Researcher: The target is a DUF35 domain-containing protein from Burkholderiaceae.

Target sequence: MIEELRPTPPVQEGDRAFWSCIRGGRLVGQKCRQCGEVRLLPADRCAACLSSEYESVTLSGEGVIVTACRFHRAYFKELVAAVPYTVVLVHLKEGPMLYSNLVNEPGTLPTPGTPVRAVLKPFGDQGGLILFEMQAA

Starting binder sequence: GTIEVYDDGPDGDLVFRRAPGDPPVKVRIPVVPHPDDIRPDVALIAASVNLTPVVIDGREWFDAEVVLLAVDWGKPEPEVLRRETYRVPADSQ

This is the structural model for those sequences.
């Protein structure tokens, strides 16, 4: 449900390959060749060392919840039917962090450190969603 | 780190609970994002509430830092829409 309702920004030309991989079920990041920092979203230069040299890497989609917040309020009209929904900050094991949603609402909000795995879904004509599901400990 | 956010405040203020079944803790964040303030590139709204226990005059309190964030798919860091700290009693209803 949340995965069908959440708004997604328009796909930009420079990001097309990233979204195409998500639509194909692959989470692809960029590993800086100079300092080794892994980033999720495409960028021309590494934020840590400013190198433009990188290699593509497939990310596992595994991570842990850093924080979780369940909303009983819809800030987007598209989400009225999805209330309550959970926003999580996830730390991927390869380094990147991102906010997203849980695909299924738990009875009790997860604690920090709860393991999760990415659920990748196509969205719209050209975009995708990176959602998460909790893993058994 | 985990919270439930409600909109039950009389002025549309952010209201949260630390855990299910707990009494709500009202914080007056003067605005939630108005629909007109949400740009097409905003993917979601997130909230962070951090409670720091403090003791003043033998009573327990929390300093509640509340941060409301606009998350943009194209940026590595979210945009802070609101950041405020409130002091609330630890045993308040």
């Amino acid at each position: 449900m949340i995965e069908e309702l959440r708004p997604t920004p328009p796909v930009q030309e420079g990001d097309r390959a990233f979204w195409s991989c998500i639509r194909g079920g692959r989470l692809v990041g960029q590993k800086c060749r100079q300092c080794g920092e892994v980033r999720l979203l495409p960028a021309d230069r590494c934020a840590a060392c400013l190198s433009s040299e990188y290699e593509s890497v497939t990310l596992s989609g595994e991570g842990v919840i850093v924080t979780a917040c369940r909303f009983h309020r819809a800030y987007f009209k598209e989400l009225v039917a999805a209330v309550p929904y959970t926003v999580v900050l996830v730390h991927l094991k390869e380094g990147p962090m991102l906010y997203s949603n849980l695909v299924n609402e738990p009875g009790t909000l997860p604690t920090p450190g709860t393991p999760v795995r990415a659920v990748l879904k196509p969205f719209g004509d050209q975009g995708g969603l990176i959602l998460f599901e909790m893993q058994a400990a | 780190g985990t919270i439930e956010v409600y909109d039950d405040g009389p002025d549309g203020d952010l209201v949260f609970r630390r855990a299910p079944g707990d009494p709500p803790v009202k914080v007056r964040i003067p605005v939630v994002p108005h629909p007109d303030d949400i740009r097409p590139d905003v993917a979601l709204i997130a909230a962070s509430v951090n409670l720091t226990p403090v003791v003043i005059d033998g009573r327990e309190w929390f300093d509640a830092e509340v941060v409301l964030l606009a998350v943009d798919w194209g940026k590595p860091e979210p945009e802070v829409l609101r950041r405020e700290t409130y002091r609330v009693p630890a045993d308040s209803q």

Modeller: All structures and binding outcomes here are computed predictions, untested by experiment.

Researcher: Would W to Y at position 73 and G to H at position 74, in a binder loop, likely compromise its hold?

Modeller: Unlikely; the predicted hold tightens. W73 lies against target P9 and W19, whereas Y73 meets target L41 and hydrogen-bonds to the backbone of Y99. G74 only grazes target L41, while H74 rests against target Q12 and D15, hydrogen-bonding to the latter. Either substitution could contribute, and both enter the parent sequence.

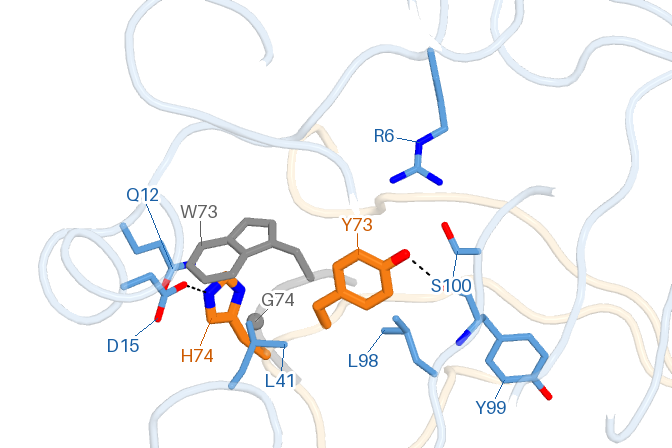
W to Y at position 73 and G to H at position 74, with old side chains gray, new ones orange and target residues, including Q12, D15, L41 and Y99, blue. Throughout, dashed lines are the polar contacts of just the one model drawn; the text counts only contacts that most of the models share.

Researcher: Would you keep a design with I to A at position 3, in strand 1, and Y to K at position 73?

Modeller: Drop it; predicted binding suffers badly. In the parent sequence, I3 pairs its backbone with target A68 and R70 and leans on C69. Alanine shortens that side chain, and lysine replaces the ring beside target L41. The variant cannot be placed reliably, so neither loss can be singled out.

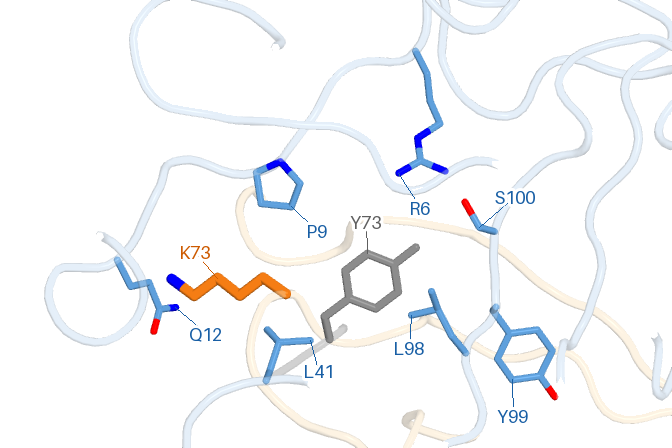
Y to K at position 73, overlaid on the parent's pose near target L41, L98 and Y99.

Researcher: Would H to S at position 34 and D to G at position 36 be worth adopting?

Modeller: Not especially; modelled binding barely changes. Neither loop position holds a steady target contact before or after, so the parent sequence stands.

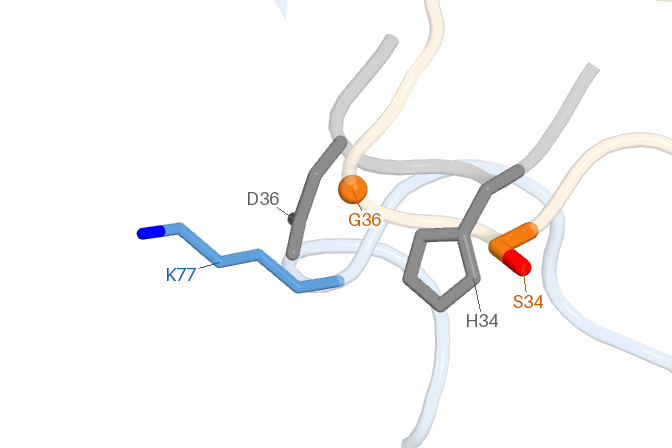
H to S at position 34 and D to G at position 36, with target K77.

Researcher: Would S to R at position 48, in strand 4, loosen the hold?

Modeller: Unlikely; the predicted hold stays about the same. Serine has no lasting contact, and arginine only brushes target Y99. Binder P20 and Y73 gain contacts with target T111 and W19 respectively, without evident benefit. S48 stays.

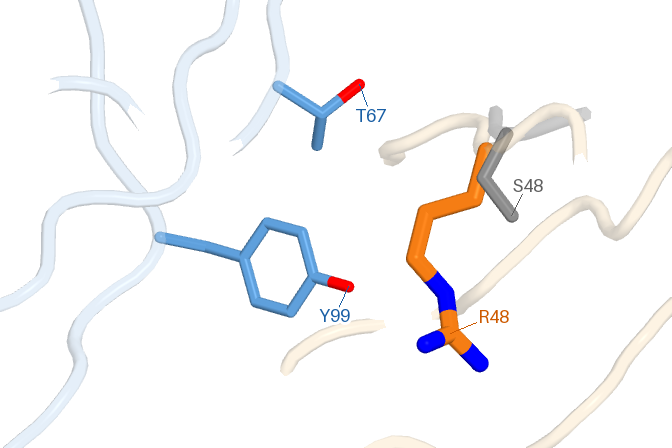
S to R at position 48, with target T67 and Y99.

Researcher: Would you keep E to Y at position 4, in strand 1, with V to E at loop position 42?

Modeller: Drop them; computed binding suffers. E4 lies along target R70 and hydrogen-bonds to H72, while tyrosine merely skims target A68. Position 42 trades faint contact with target P9 and F76 for faint contact with P7. Losing an acid beside arginine may be the cost, though the substitutions are not separated.

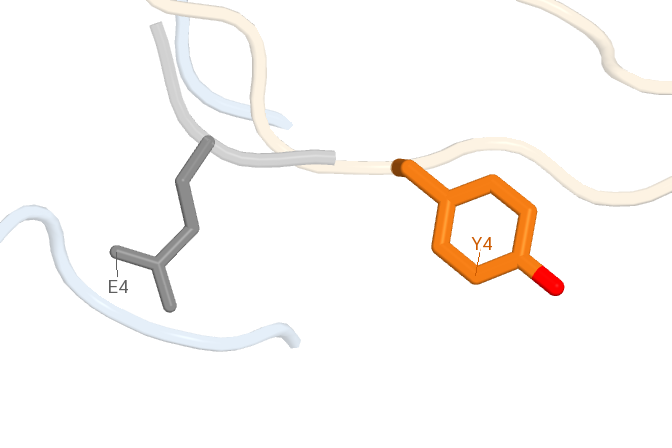
E to Y at position 4, with the old binder overlaid on the new pose.

Researcher: Would V to R at position 71, in strand 5, be worth keeping?

Modeller: No, predicted binding declines sharply. Valine sits against target Y99, and the arginine design has no dependable placement. A long, charged side chain probably suits that aromatic contact poorly.

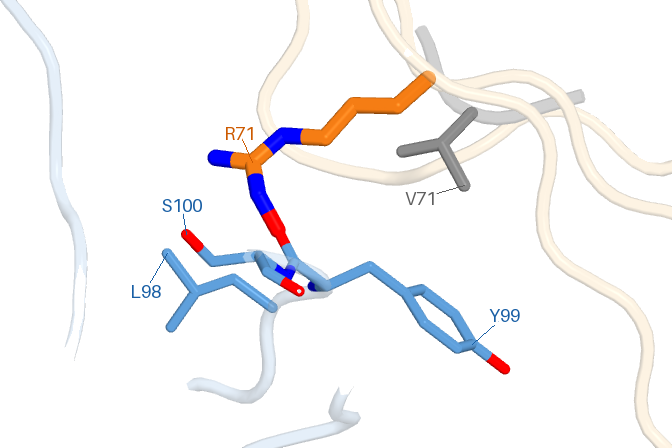
V to R at position 71, with target L98, Y99 and S100.

Researcher: Would the loop substitutions D to L at position 36 and D to K at position 41 weaken the hold?

Modeller: Unlikely; the modelled hold is much the same. Position 36 still has no steady partner, and position 41 grazes target P9 with either charge. Binder V32 and L44 gain contacts while I38 loses target F76. Neither substitution carries forward.

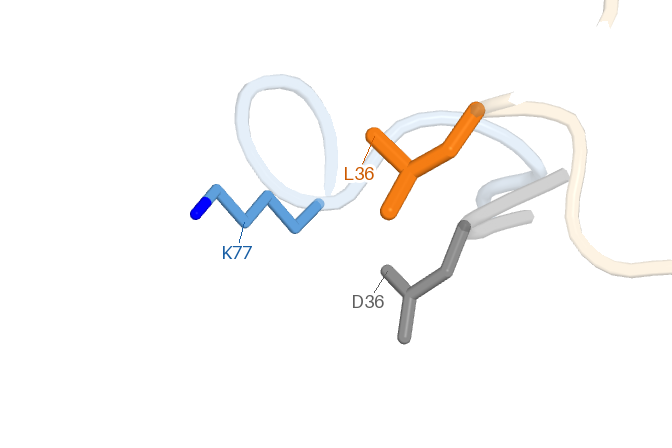
D to L at position 36, with target K77.

Researcher: Keep or drop D to E at position 36 with H to G at position 74?

Modeller: Drop them; predicted binding suffers. Glycine gives up histidine's contact with target Q12 and its hydrogen bond to D15. Position 36 remains without a steady contact and tolerates other substitutions, so losing histidine is the likelier cause.

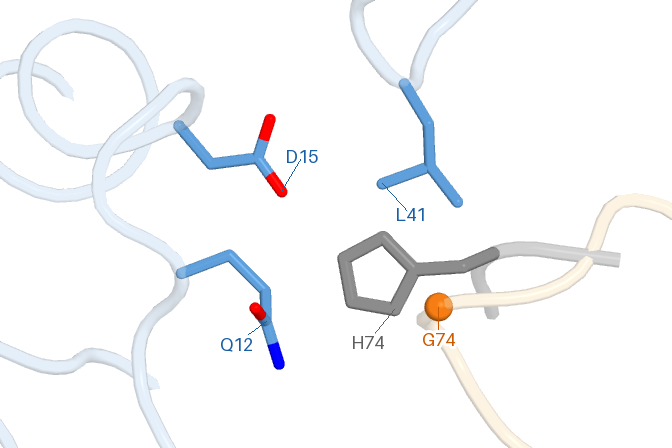
H to G at position 74, with target Q12, D15 and L41.

Researcher: Would H to L at position 74, alone, be worth adopting?

Modeller: No, computed binding declines. Leucine leaves target Q12 and D15 for the nonpolar P9, W19 and L41. Binder Y73 also loses its hydrogen bond to target Y99, and binder P78 loses contact with that residue. The new hydrophobic contacts apparently fail to repay these losses.

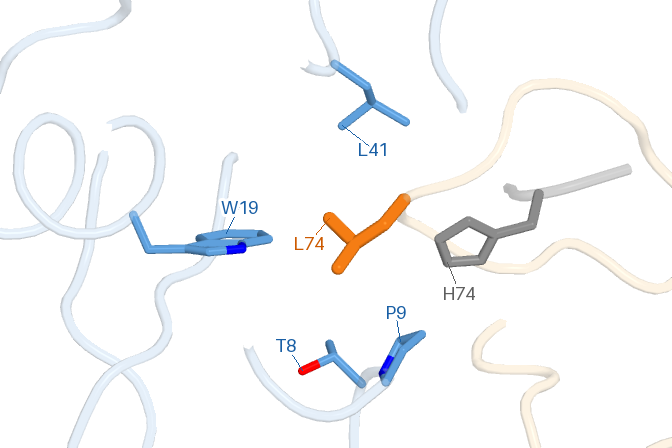
H to L at position 74, with the old binder overlaid on the new pose near target P9, W19 and L41.

Researcher: Would A to L at position 47, in strand 4, with H to G at position 74 compromise the hold?

Modeller: Yes, severely, in the prediction. Leucine presses against target C69 and F71, which alanine only brushes, while glycine again forfeits the hydrogen bond to target D15. The fall exceeds that of the other design reverting to G74, hinting at crowding by leucine, but its effect is not isolated.

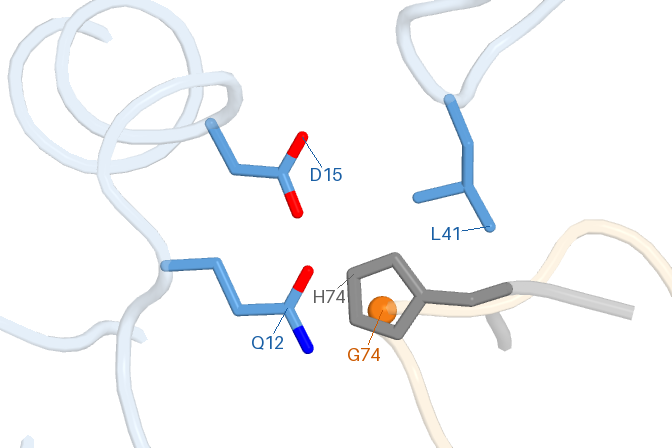
H to G at position 74, beside target Q12, D15 and L41.

Researcher: Would you keep V to W at position 71?

Modeller: Drop it; predicted binding suffers greatly. Tryptophan reaches target L98 as well as Y99, but binder Y73 loses its hydrogen bond to the target backbone. Together with the arginine result, this suggests the site needs a compact side chain.

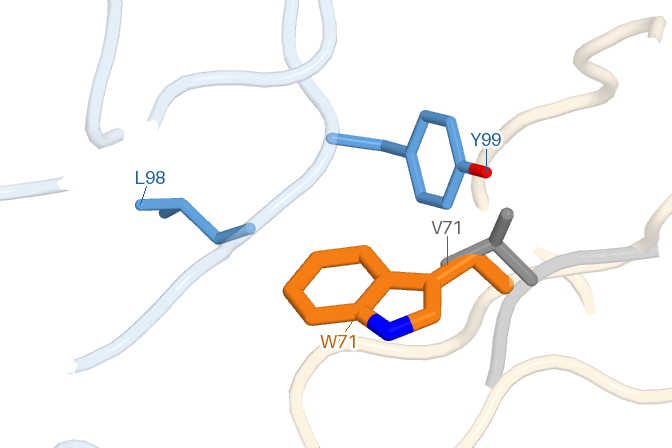
V to W at position 71, with target L98 and Y99.

Researcher: Would G to T at position 12, in strand 2, and Y to W at position 73 be worth keeping?

Modeller: Not especially; modelled binding hardly moves. Threonine hydrogen-bonds to target R73, which glycine only skims. Tryptophan exchanges target L41 and the Y99 hydrogen bond for target W19 and I130. The substitutions may each be neutral or may cancel, and the parent sequence is unchanged.

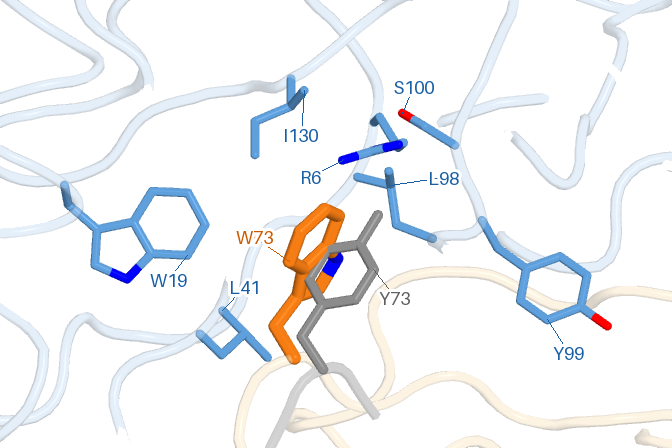
Y to W at position 73, with target W19, L41, Y99 and I130.

Researcher: Would G to D at loop position 9 weaken the hold?

Modeller: Unlikely; the expected hold is about the same. Glycine lightly touches target R73, and aspartate finds no steady partner despite its complementary charge. G9 stays.

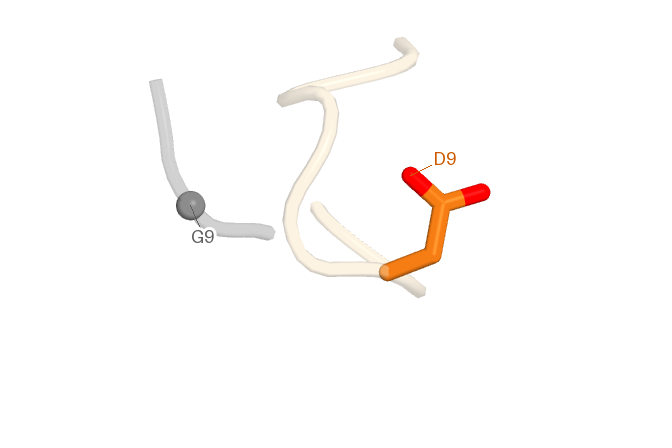
G to D at position 9, with the old binder overlaid on the new pose.

Researcher: Keep or drop E to K at position 4 with P to Q at loop position 33?

Modeller: Drop them; predicted binding falls steeply, and the binder shifts. Lysine abandons target R70 and H72 for T67, while glutamine loses proline's light contact with target Y75. Repulsion from target R70 is plausible, although both substitutions may matter.

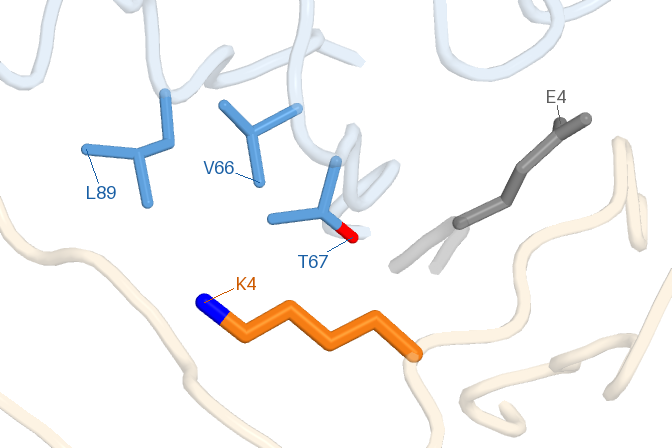
E to K at position 4, with the old binder overlaid on the new pose near target V66, T67 and L89.

Researcher: Would G to V at position 12 be worth adopting?

Modeller: Yes, computed binding improves. Glycine grazes target R73, and valine grazes both R73 and Y75. Elsewhere, binder P20 gains target T111 and binder I45 loses target F71. These contacts explain little, though valine may steady strand 2. V12 joins the parent sequence.

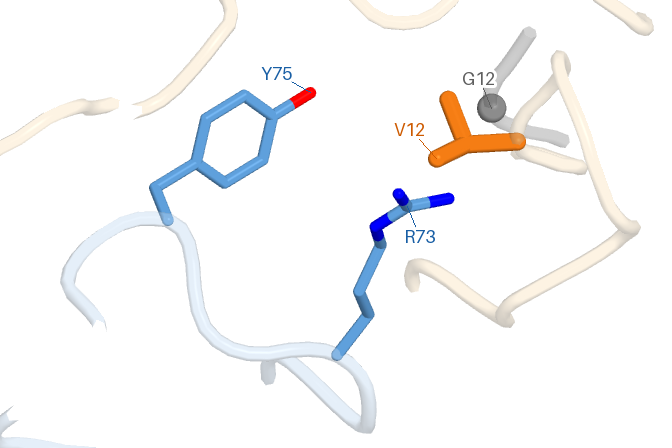
G to V at position 12, with target R73 and Y75.

Researcher: Would L to M at position 68, in strand 5, compromise the hold?

Modeller: Unlikely; the predicted hold tightens. Both side chains only brush target Y75. Binder V12 now settles against target R73, while binder G9 loses its backbone hydrogen bond to that arginine. Flexible methionine might let its neighbours adjust, but the cause is unclear. M68 carries forward.

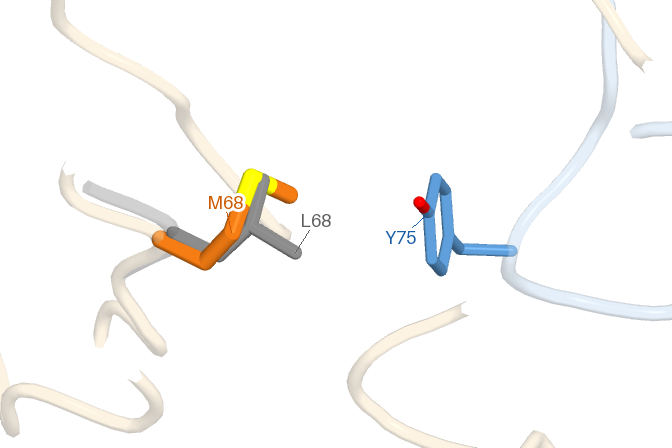
L to M at position 68, with target Y75.

Researcher: Would you keep Y to T at position 6, in strand 1, with V to M at loop position 32?

Modeller: Drop them; modelled binding suffers. Threonine retains tyrosine's contact with target H72, and position 32 goes from grazing target Y75 to a backbone hydrogen bond with it. The contacts do not explain the decline, though threonine offers less surface than an aromatic ring.

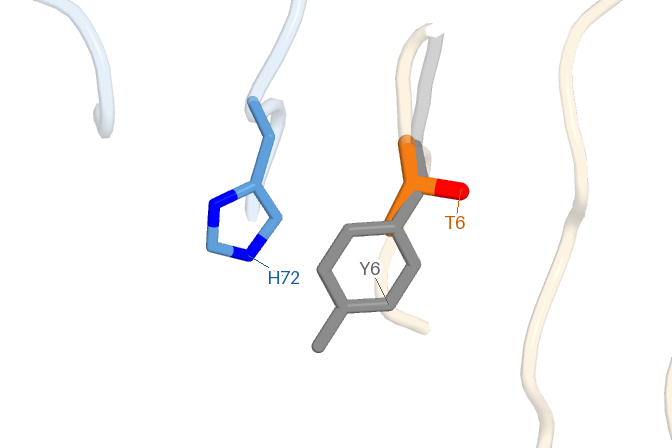
Y to T at position 6, with target H72.

Researcher: Would H to T at position 74 be worth keeping?

Modeller: Not especially; predicted binding barely changes. Threonine stays lightly in touch with target Q12 and D15 without histidine's hydrogen bond. Given the glycine and leucine designs, a polar side chain may matter more here than that particular bond. H74 stays.

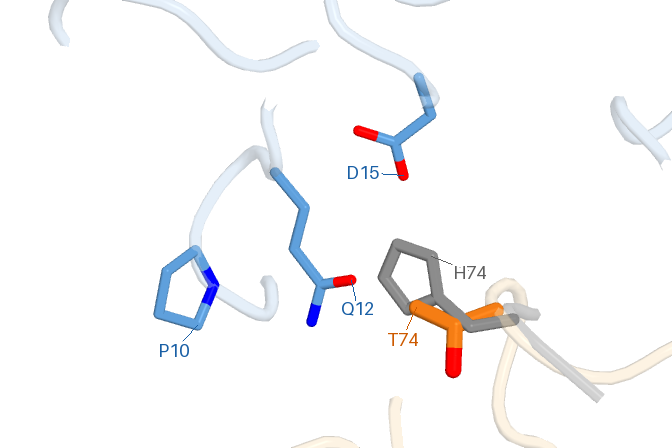
H to T at position 74, with target P10, Q12 and D15.

Researcher: Which design ranks best overall?

Modeller: The one carrying V12, M68, Y73 and H74. Its predicted binding is far better than the starting design's, and its interface is confidently modelled.

Its sequence is: GTIEVYDDGPDVDLVFRRAPGDPPVKVRIPVVPHPDDIRPDVALIAASVNLTPVVIDGREWFDAEVVMLAVDYHKPEPEVLRRETYRVPADSQ

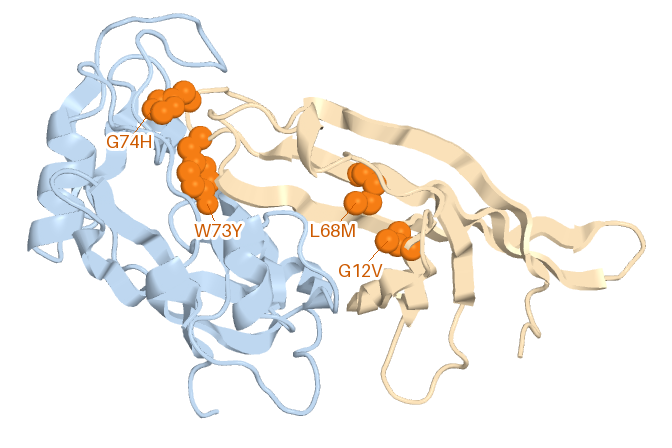
The whole final complex, with the target pale blue, the binder pale orange and side chains that differ from the start as orange spheres.

Researcher: What does this target want from a binder?

Modeller: The predictions favor a strand that pairs with the target backbone at A68, R70 and H72, here through binder I3 and V5. Along it, the best design places acidic E4 by target R70 and H72, aromatic Y6 on target H72, and D7 in a salt bridge with target R73.

They also favor nonpolar cover for the target's aromatic rings. Binder I38 and I45 meet target Y75 and F76, while binder L44, A46, L69, P78 and a compact V71 surround target Y99. Valine is preferred to glycine at binder position 12, and methionine to leucine at 68. Binder position 73 appears to suit an aromatic ring, and 74 a polar histidine or threonine facing target Q12 and D15.

The predictions argue against arginine or tryptophan at binder position 71 and leucine at 74. With less certainty, since the substitutions come in pairs, they also disfavor glycine at 74, lysine at 73, replacing E4, shrinking I3 or Y6, and enlarging A47. The substitutions at binder positions 9, 34, 36, 41 and 48 offer no predicted gain.